Fitting a helical minibinder to a Hint domain

A surface that mixes nonpolar side chains with hydroxyl and charged groups poses a chemical problem: a binder must cover the nonpolar parts without stripping water from polar groups and leaving them unpaired. The site considered here, formed mostly by strands and loops of a Hint domain-containing protein from Roseobacteraceae, is such a surface.

The target sequence is MGFSLFGSAARREPPAVAETLCTGIISTTPLYTFDGALPAASIVPGDRVISRTSGTAIVRDVVVREVTGLLVRMAPDTLGRARPEGFTLLAPDQRLFLRKATGAPVDGLYAARDLVDGDTVKWHEPKRPVRMIQLEFDDALILYAGGLEVEVATGPQRTAL

The starting binder, 63 residues long, is MSKEEAKEAIAKALKDIKDIIDEIITLLEDEPEMLSPNALKIYLTFIKKLIKQIEESVKKLEQ

All structures and outcomes described here come from computational prediction and assessment of the interface, not from experiment.

The binder presents two helices and the loop between them. Its first helix brings acidic residues toward the target's Ser27 and Arg128, its loop lies against the region around Phe87 and His124, and its second helix covers Pro30, Leu38 and Pro39. Each variant is made from the running best, initially the starting design, and compared with it.

The replacement E29G, in the first helix, lowers predicted affinity. The binder's Glu29 forms a salt bridge with the target's Arg128, whereas glycine makes no steady contact. Losing the charge probably contributes, as may glycine's poor ability to support a helix. The starting design is retained.

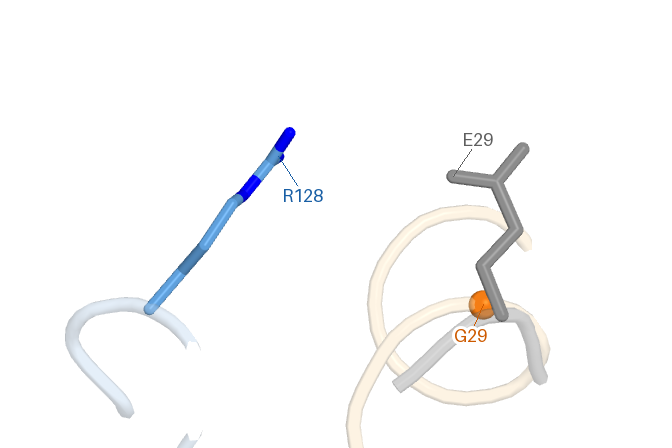
E29G beside the target's Arg128, with the old side chain in gray, the new one in orange and target residues in blue. The close-ups each come from a single predicted structure, whose polar contacts are dashed; the discussion ignores those that don't recur across predictions.

With M34L, in the binder's loop, predicted affinity is essentially unchanged. Methionine rests against the target's Ile26, Arg73, Phe87, Thr88 and Leu89, while the shorter leucine keeps only the last three. A nonpolar side chain of similar size appears to serve equally well, but the replacement is not adopted here.

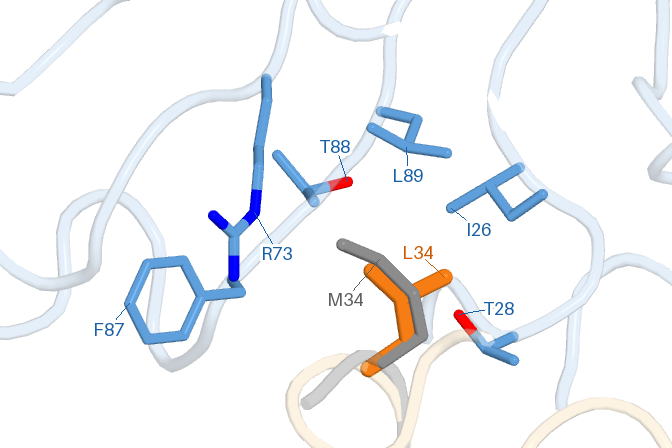
M34L with target residues Ile26, Arg73, Phe87, Thr88 and Leu89.

E23A gives a much poorer predicted binder. In the first helix, Glu23 makes a hydrogen bond to the target's Ser27. Alanine cannot supply that bond, and the variant has no reliably modelled binding position, so its contacts cannot be interpreted. Glu23 stays.

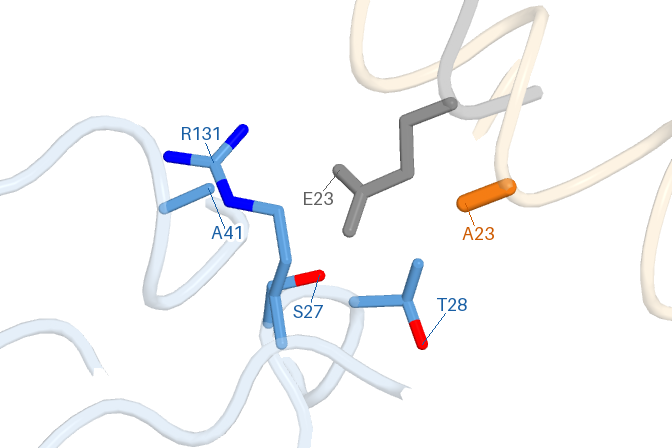
E23A with target residues Ser27, Thr28, Ala41 and Arg131.

Predicted affinity falls sharply with E23K, and the placement of the binder is again uncertain. Lysine restores length and polarity but reverses the charge and cannot accept a hydrogen bond from the target's Ser27. A long polar side chain is apparently not enough, and the running best is unchanged.

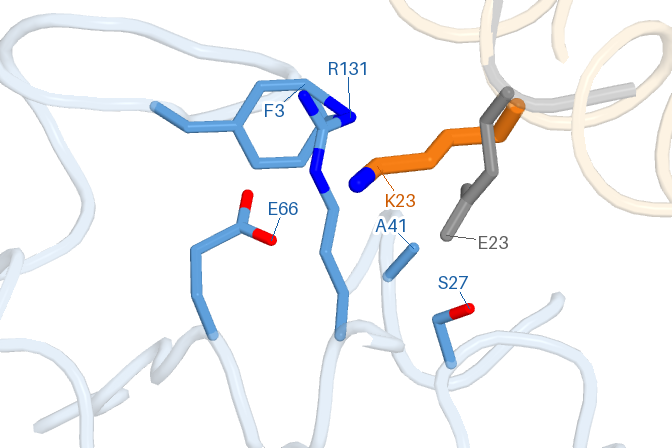
E23K, overlaid on the earlier design's pose, with target residues including Ser27, Ala41 and Arg131.

D16R, earlier in the first helix, is computed to be favorable. Asp16 has no lasting contact with the target, but arginine forms a hydrogen bond to the backbone of the target's Ser42. Its length and its donor groups suit it to reaching a backbone carbonyl, which plausibly explains the gain. This variant becomes the running best.

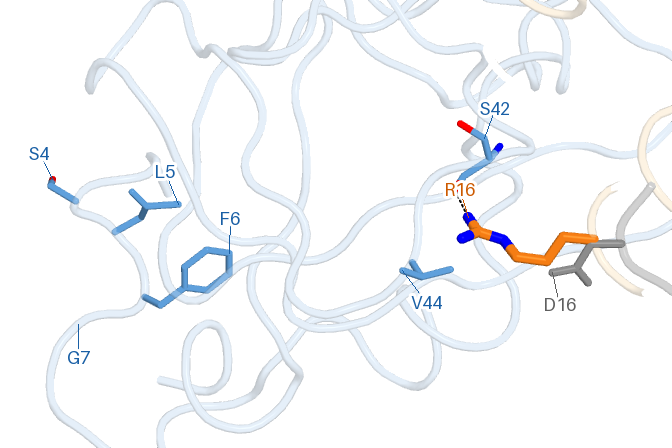
D16R with target residues including Phe6, Ser42 and Val44.

Predicted affinity rises with M34L/A39V. The binder's Leu34 keeps methionine's packing against the target's Ile26, Phe87, Thr88 and Leu89, although a backbone hydrogen bond to Thr28 is lost. In the second helix, Ala39 only grazes the target's Thr28, and the larger valine also brushes Pro30. Since M34L alone was neutral in the starting design, valine is the likelier source of the gain, though it is not tested separately. Both replacements are carried forward.

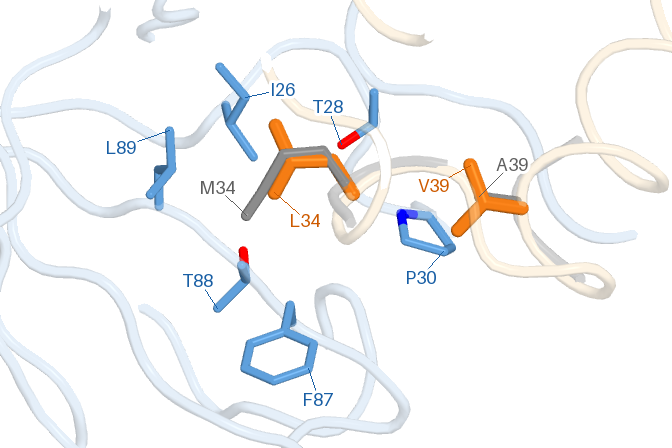
M34L/A39V with target residues Ile26, Thr28, Pro30, Phe87, Thr88 and Leu89.

The loop replacement E31N is computed to be strongly unfavorable. The binder's Glu31 lies against the target's His124 and hydrogen bonds to it. Asparagine can also form hydrogen bonds, but it is shorter and uncharged, and the complex is no longer modelled with confidence. Reach, charge or both may matter, and Glu31 is kept.

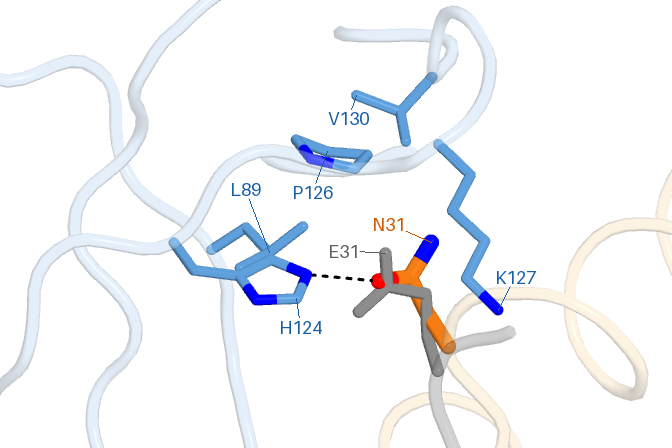
E31N with target residues including His124, Pro126 and Lys127.

For E33T/L34F, predicted affinity is far lower. The binder's Thr33 still touches the target's Phe87 but loses glutamate's salt bridge to Arg73. Phe34 keeps leucine's contacts, extends to the target's Arg73 and His124, and makes a backbone hydrogen bond to Thr28. Wider contact thus need not mean a better design. The missing ion pair or the bulk of the ring could be responsible; the variant does not separate them, and both are discarded.

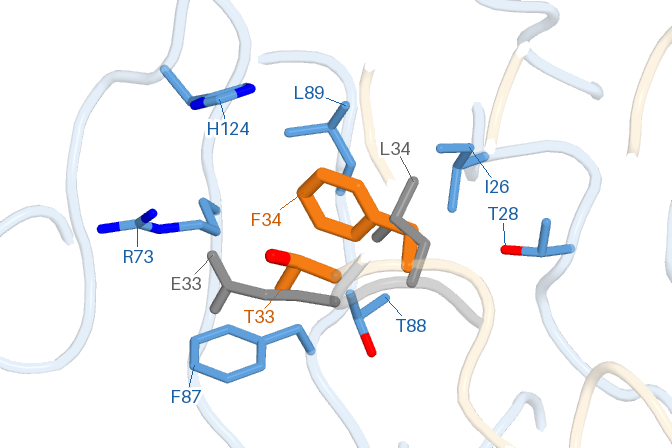
E33T/L34F with target residues including Arg73, Phe87, Leu89 and His124.

E29D/I42L leaves predicted affinity about where it was. The shorter Asp29 gives up the salt bridge and scarcely reaches the target's Arg128. In the second helix, Leu42 covers the same target residues as isoleucine: Pro30, Ala37, Leu38 and Pro39. Elsewhere, the binder's Asp19 gains salt bridges to the target's Arg12 and Arg131. These may offset a loss, or the bridge at position 29 may simply be dispensable when an acid remains there. Neither replacement is kept.

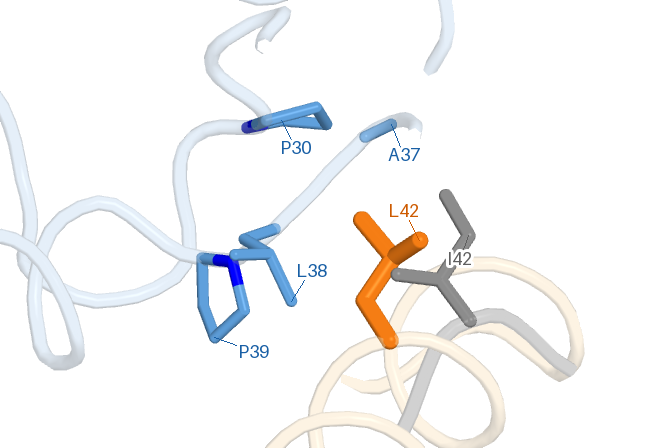
I42L with target residues Pro30, Ala37, Leu38 and Pro39.

E33D is computed to be roughly neutral. Although shorter, the binder's Asp33 preserves both the salt bridge to the target's Arg73 and the packing against Phe87. Either acid seems able to do this job, and the running best retains glutamate.

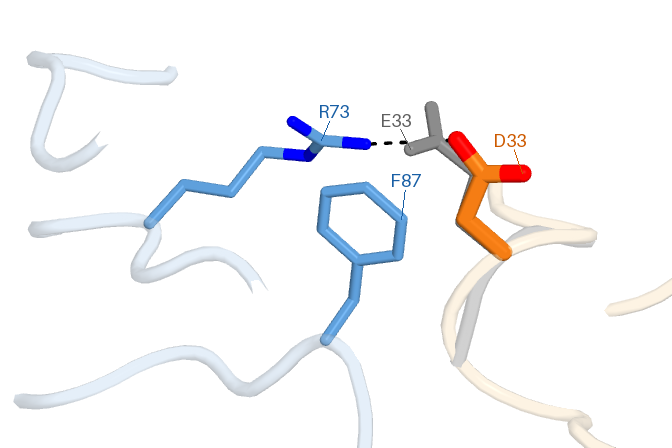
E33D with target residues Arg73 and Phe87.

Predicted affinity drops steeply with E23L. Leucine packs against the target's Ser27, Thr28 and Pro39 but cannot hydrogen bond to the serine, and the binder's Leu34 loses contact with the target's Ile26 and Thr88. Covering a hydroxyl without giving it a partner is a plausible cost. The replacement is rejected.

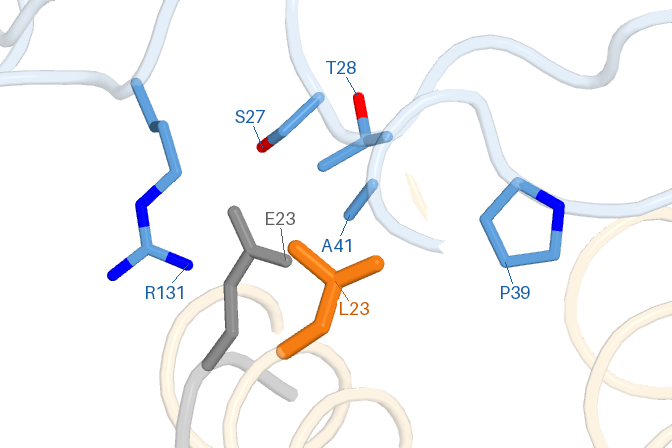
E23L with target residues Ser27, Thr28, Pro39, Ala41 and Arg131.

The I42T variant is a better predicted binder. Threonine, branched like isoleucine but smaller and more polar, keeps the target's Pro30, Ala37 and Leu38 and lets go of Pro39. Around it, the binder's Val39 settles against Pro30, Thr45 takes over from Phe46 against Leu38, and Asp19 pairs with the target's Arg131. The smaller side chain may let the helices seat differently, although the Arg131 bridge also appeared with E29D/I42L without a net gain. This variant is the new running best.

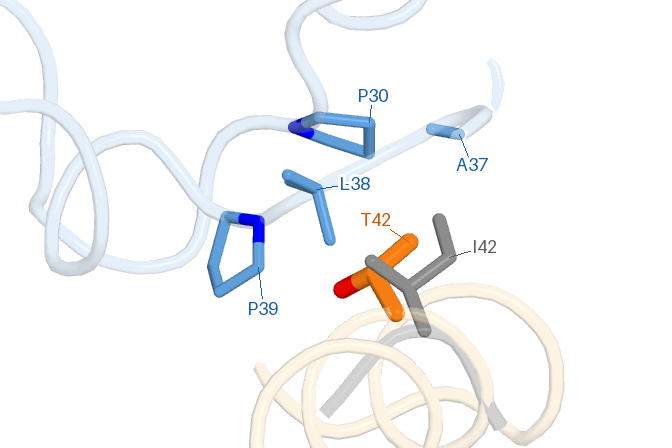
I42T with target residues Pro30, Ala37, Leu38 and Pro39.

Made in this new background, E23L again gives far lower predicted affinity. The hydrogen bond to the target's Ser27 is unavailable, and this time no dependable binding position emerges. The adjustments around the binder's Thr42 evidently do not compensate, so Glu23 remains.

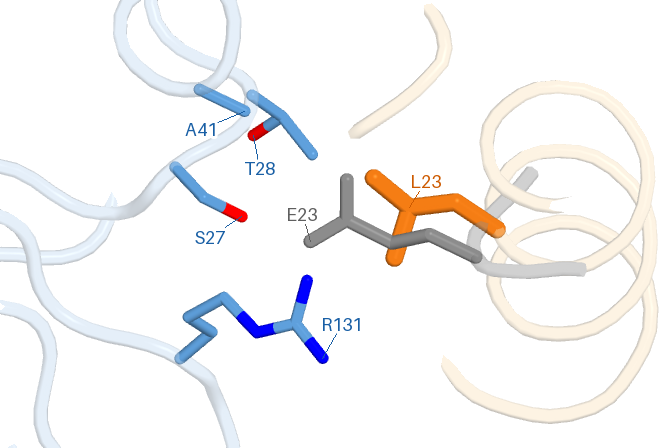
E23L with target residues Ser27, Thr28, Ala41 and Arg131.

K7R/E23L is a far poorer predicted binder, also without a trustworthy placement. The binder's Lys7, early in the first helix, has no steady target contact, and arginine preserves its charge. E23L alone suffices to produce a loss of this kind, so little can be concluded about Arg7. Neither is carried forward.

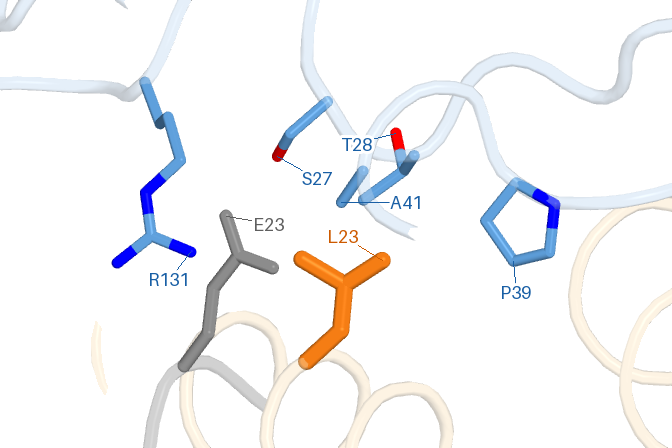
E23L from the double variant, with target residues Ser27, Thr28, Pro39, Ala41 and Arg131.

With Y43F, in the second helix, predicted affinity is lower. Both rings lie against the target's Thr28 and Pro39, and the binder's Glu23 even gains a salt bridge to the target's Arg131. The contacts do not explain the loss, though the comparison suggests that the hydroxyl is useful. Tyrosine is retained.

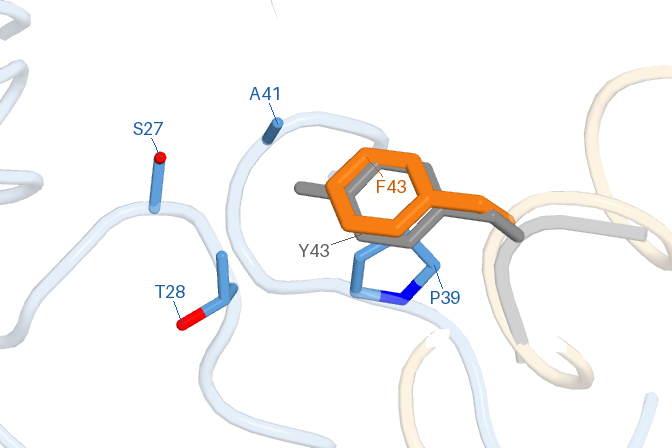
Y43F with target residues Ser27, Thr28, Pro39 and Ala41.

L27V, in the first helix, is computed to be highly unfavorable. The binder's Leu27 hardly meets the target's Thr28, while valine packs against it. However, the salt bridges from the binder's Asp19 to Arg131 and from Glu29 to Arg128 disappear, as does Thr45's contact with the target's Leu38, although Glu23 picks up Arg131. Valine is less suited to a helix than leucine and may disturb the binder's own packing, shifting several contacts at once. It is not kept.

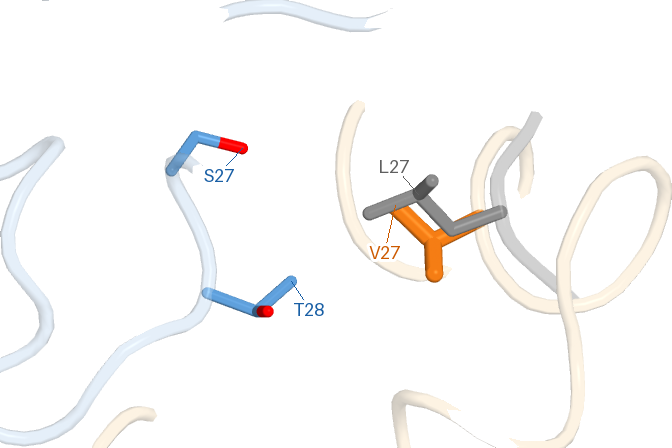
L27V with target residues Ser27 and Thr28.

The best design overall carries D16R/M34L/A39V/I42T. It has a confidently modelled interface and much higher predicted affinity than the starting design.

Its sequence is MSKEEAKEAIAKALKRIKDIIDEIITLLEDEPELLSPNVLKTYLTFIKKLIKQIEESVKKLEQ

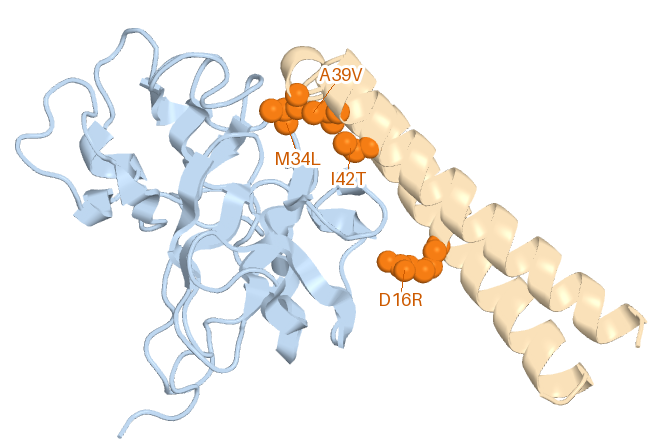
The final complex, with the target in pale blue, the binder in pale orange and side chains that differ from the start as orange spheres.

The predictions favor a binder that gives this target's polar groups specific partners. Glutamate is preferred at binder position 23, facing the target's Ser27, and at position 31, facing His124. Arginine at 16 reaches the backbone of the target's Ser42, and either acid at 33 pairs with Arg73. In the final model, the binder's Glu29 and Asp30 also pair with Arg128 and its Asp19 with Arg131, while its Lys49 meets the target's Asp35, a contact that no replacement tests.

For packing, the predictions favor moderate size: leucine or methionine at binder position 34 against the target's Phe87, Thr88 and Leu89, probably valine at 39 beside Thr28 and Pro30, and threonine at 42 over Pro30, Ala37 and Leu38. They also favor keeping the binder's Tyr43 and Leu27. They argue against nonpolar or positive residues at 23, asparagine at 31, glycine at 29, valine at 27, phenylalanine at 43, and the combination of threonine at 33 with phenylalanine at 34.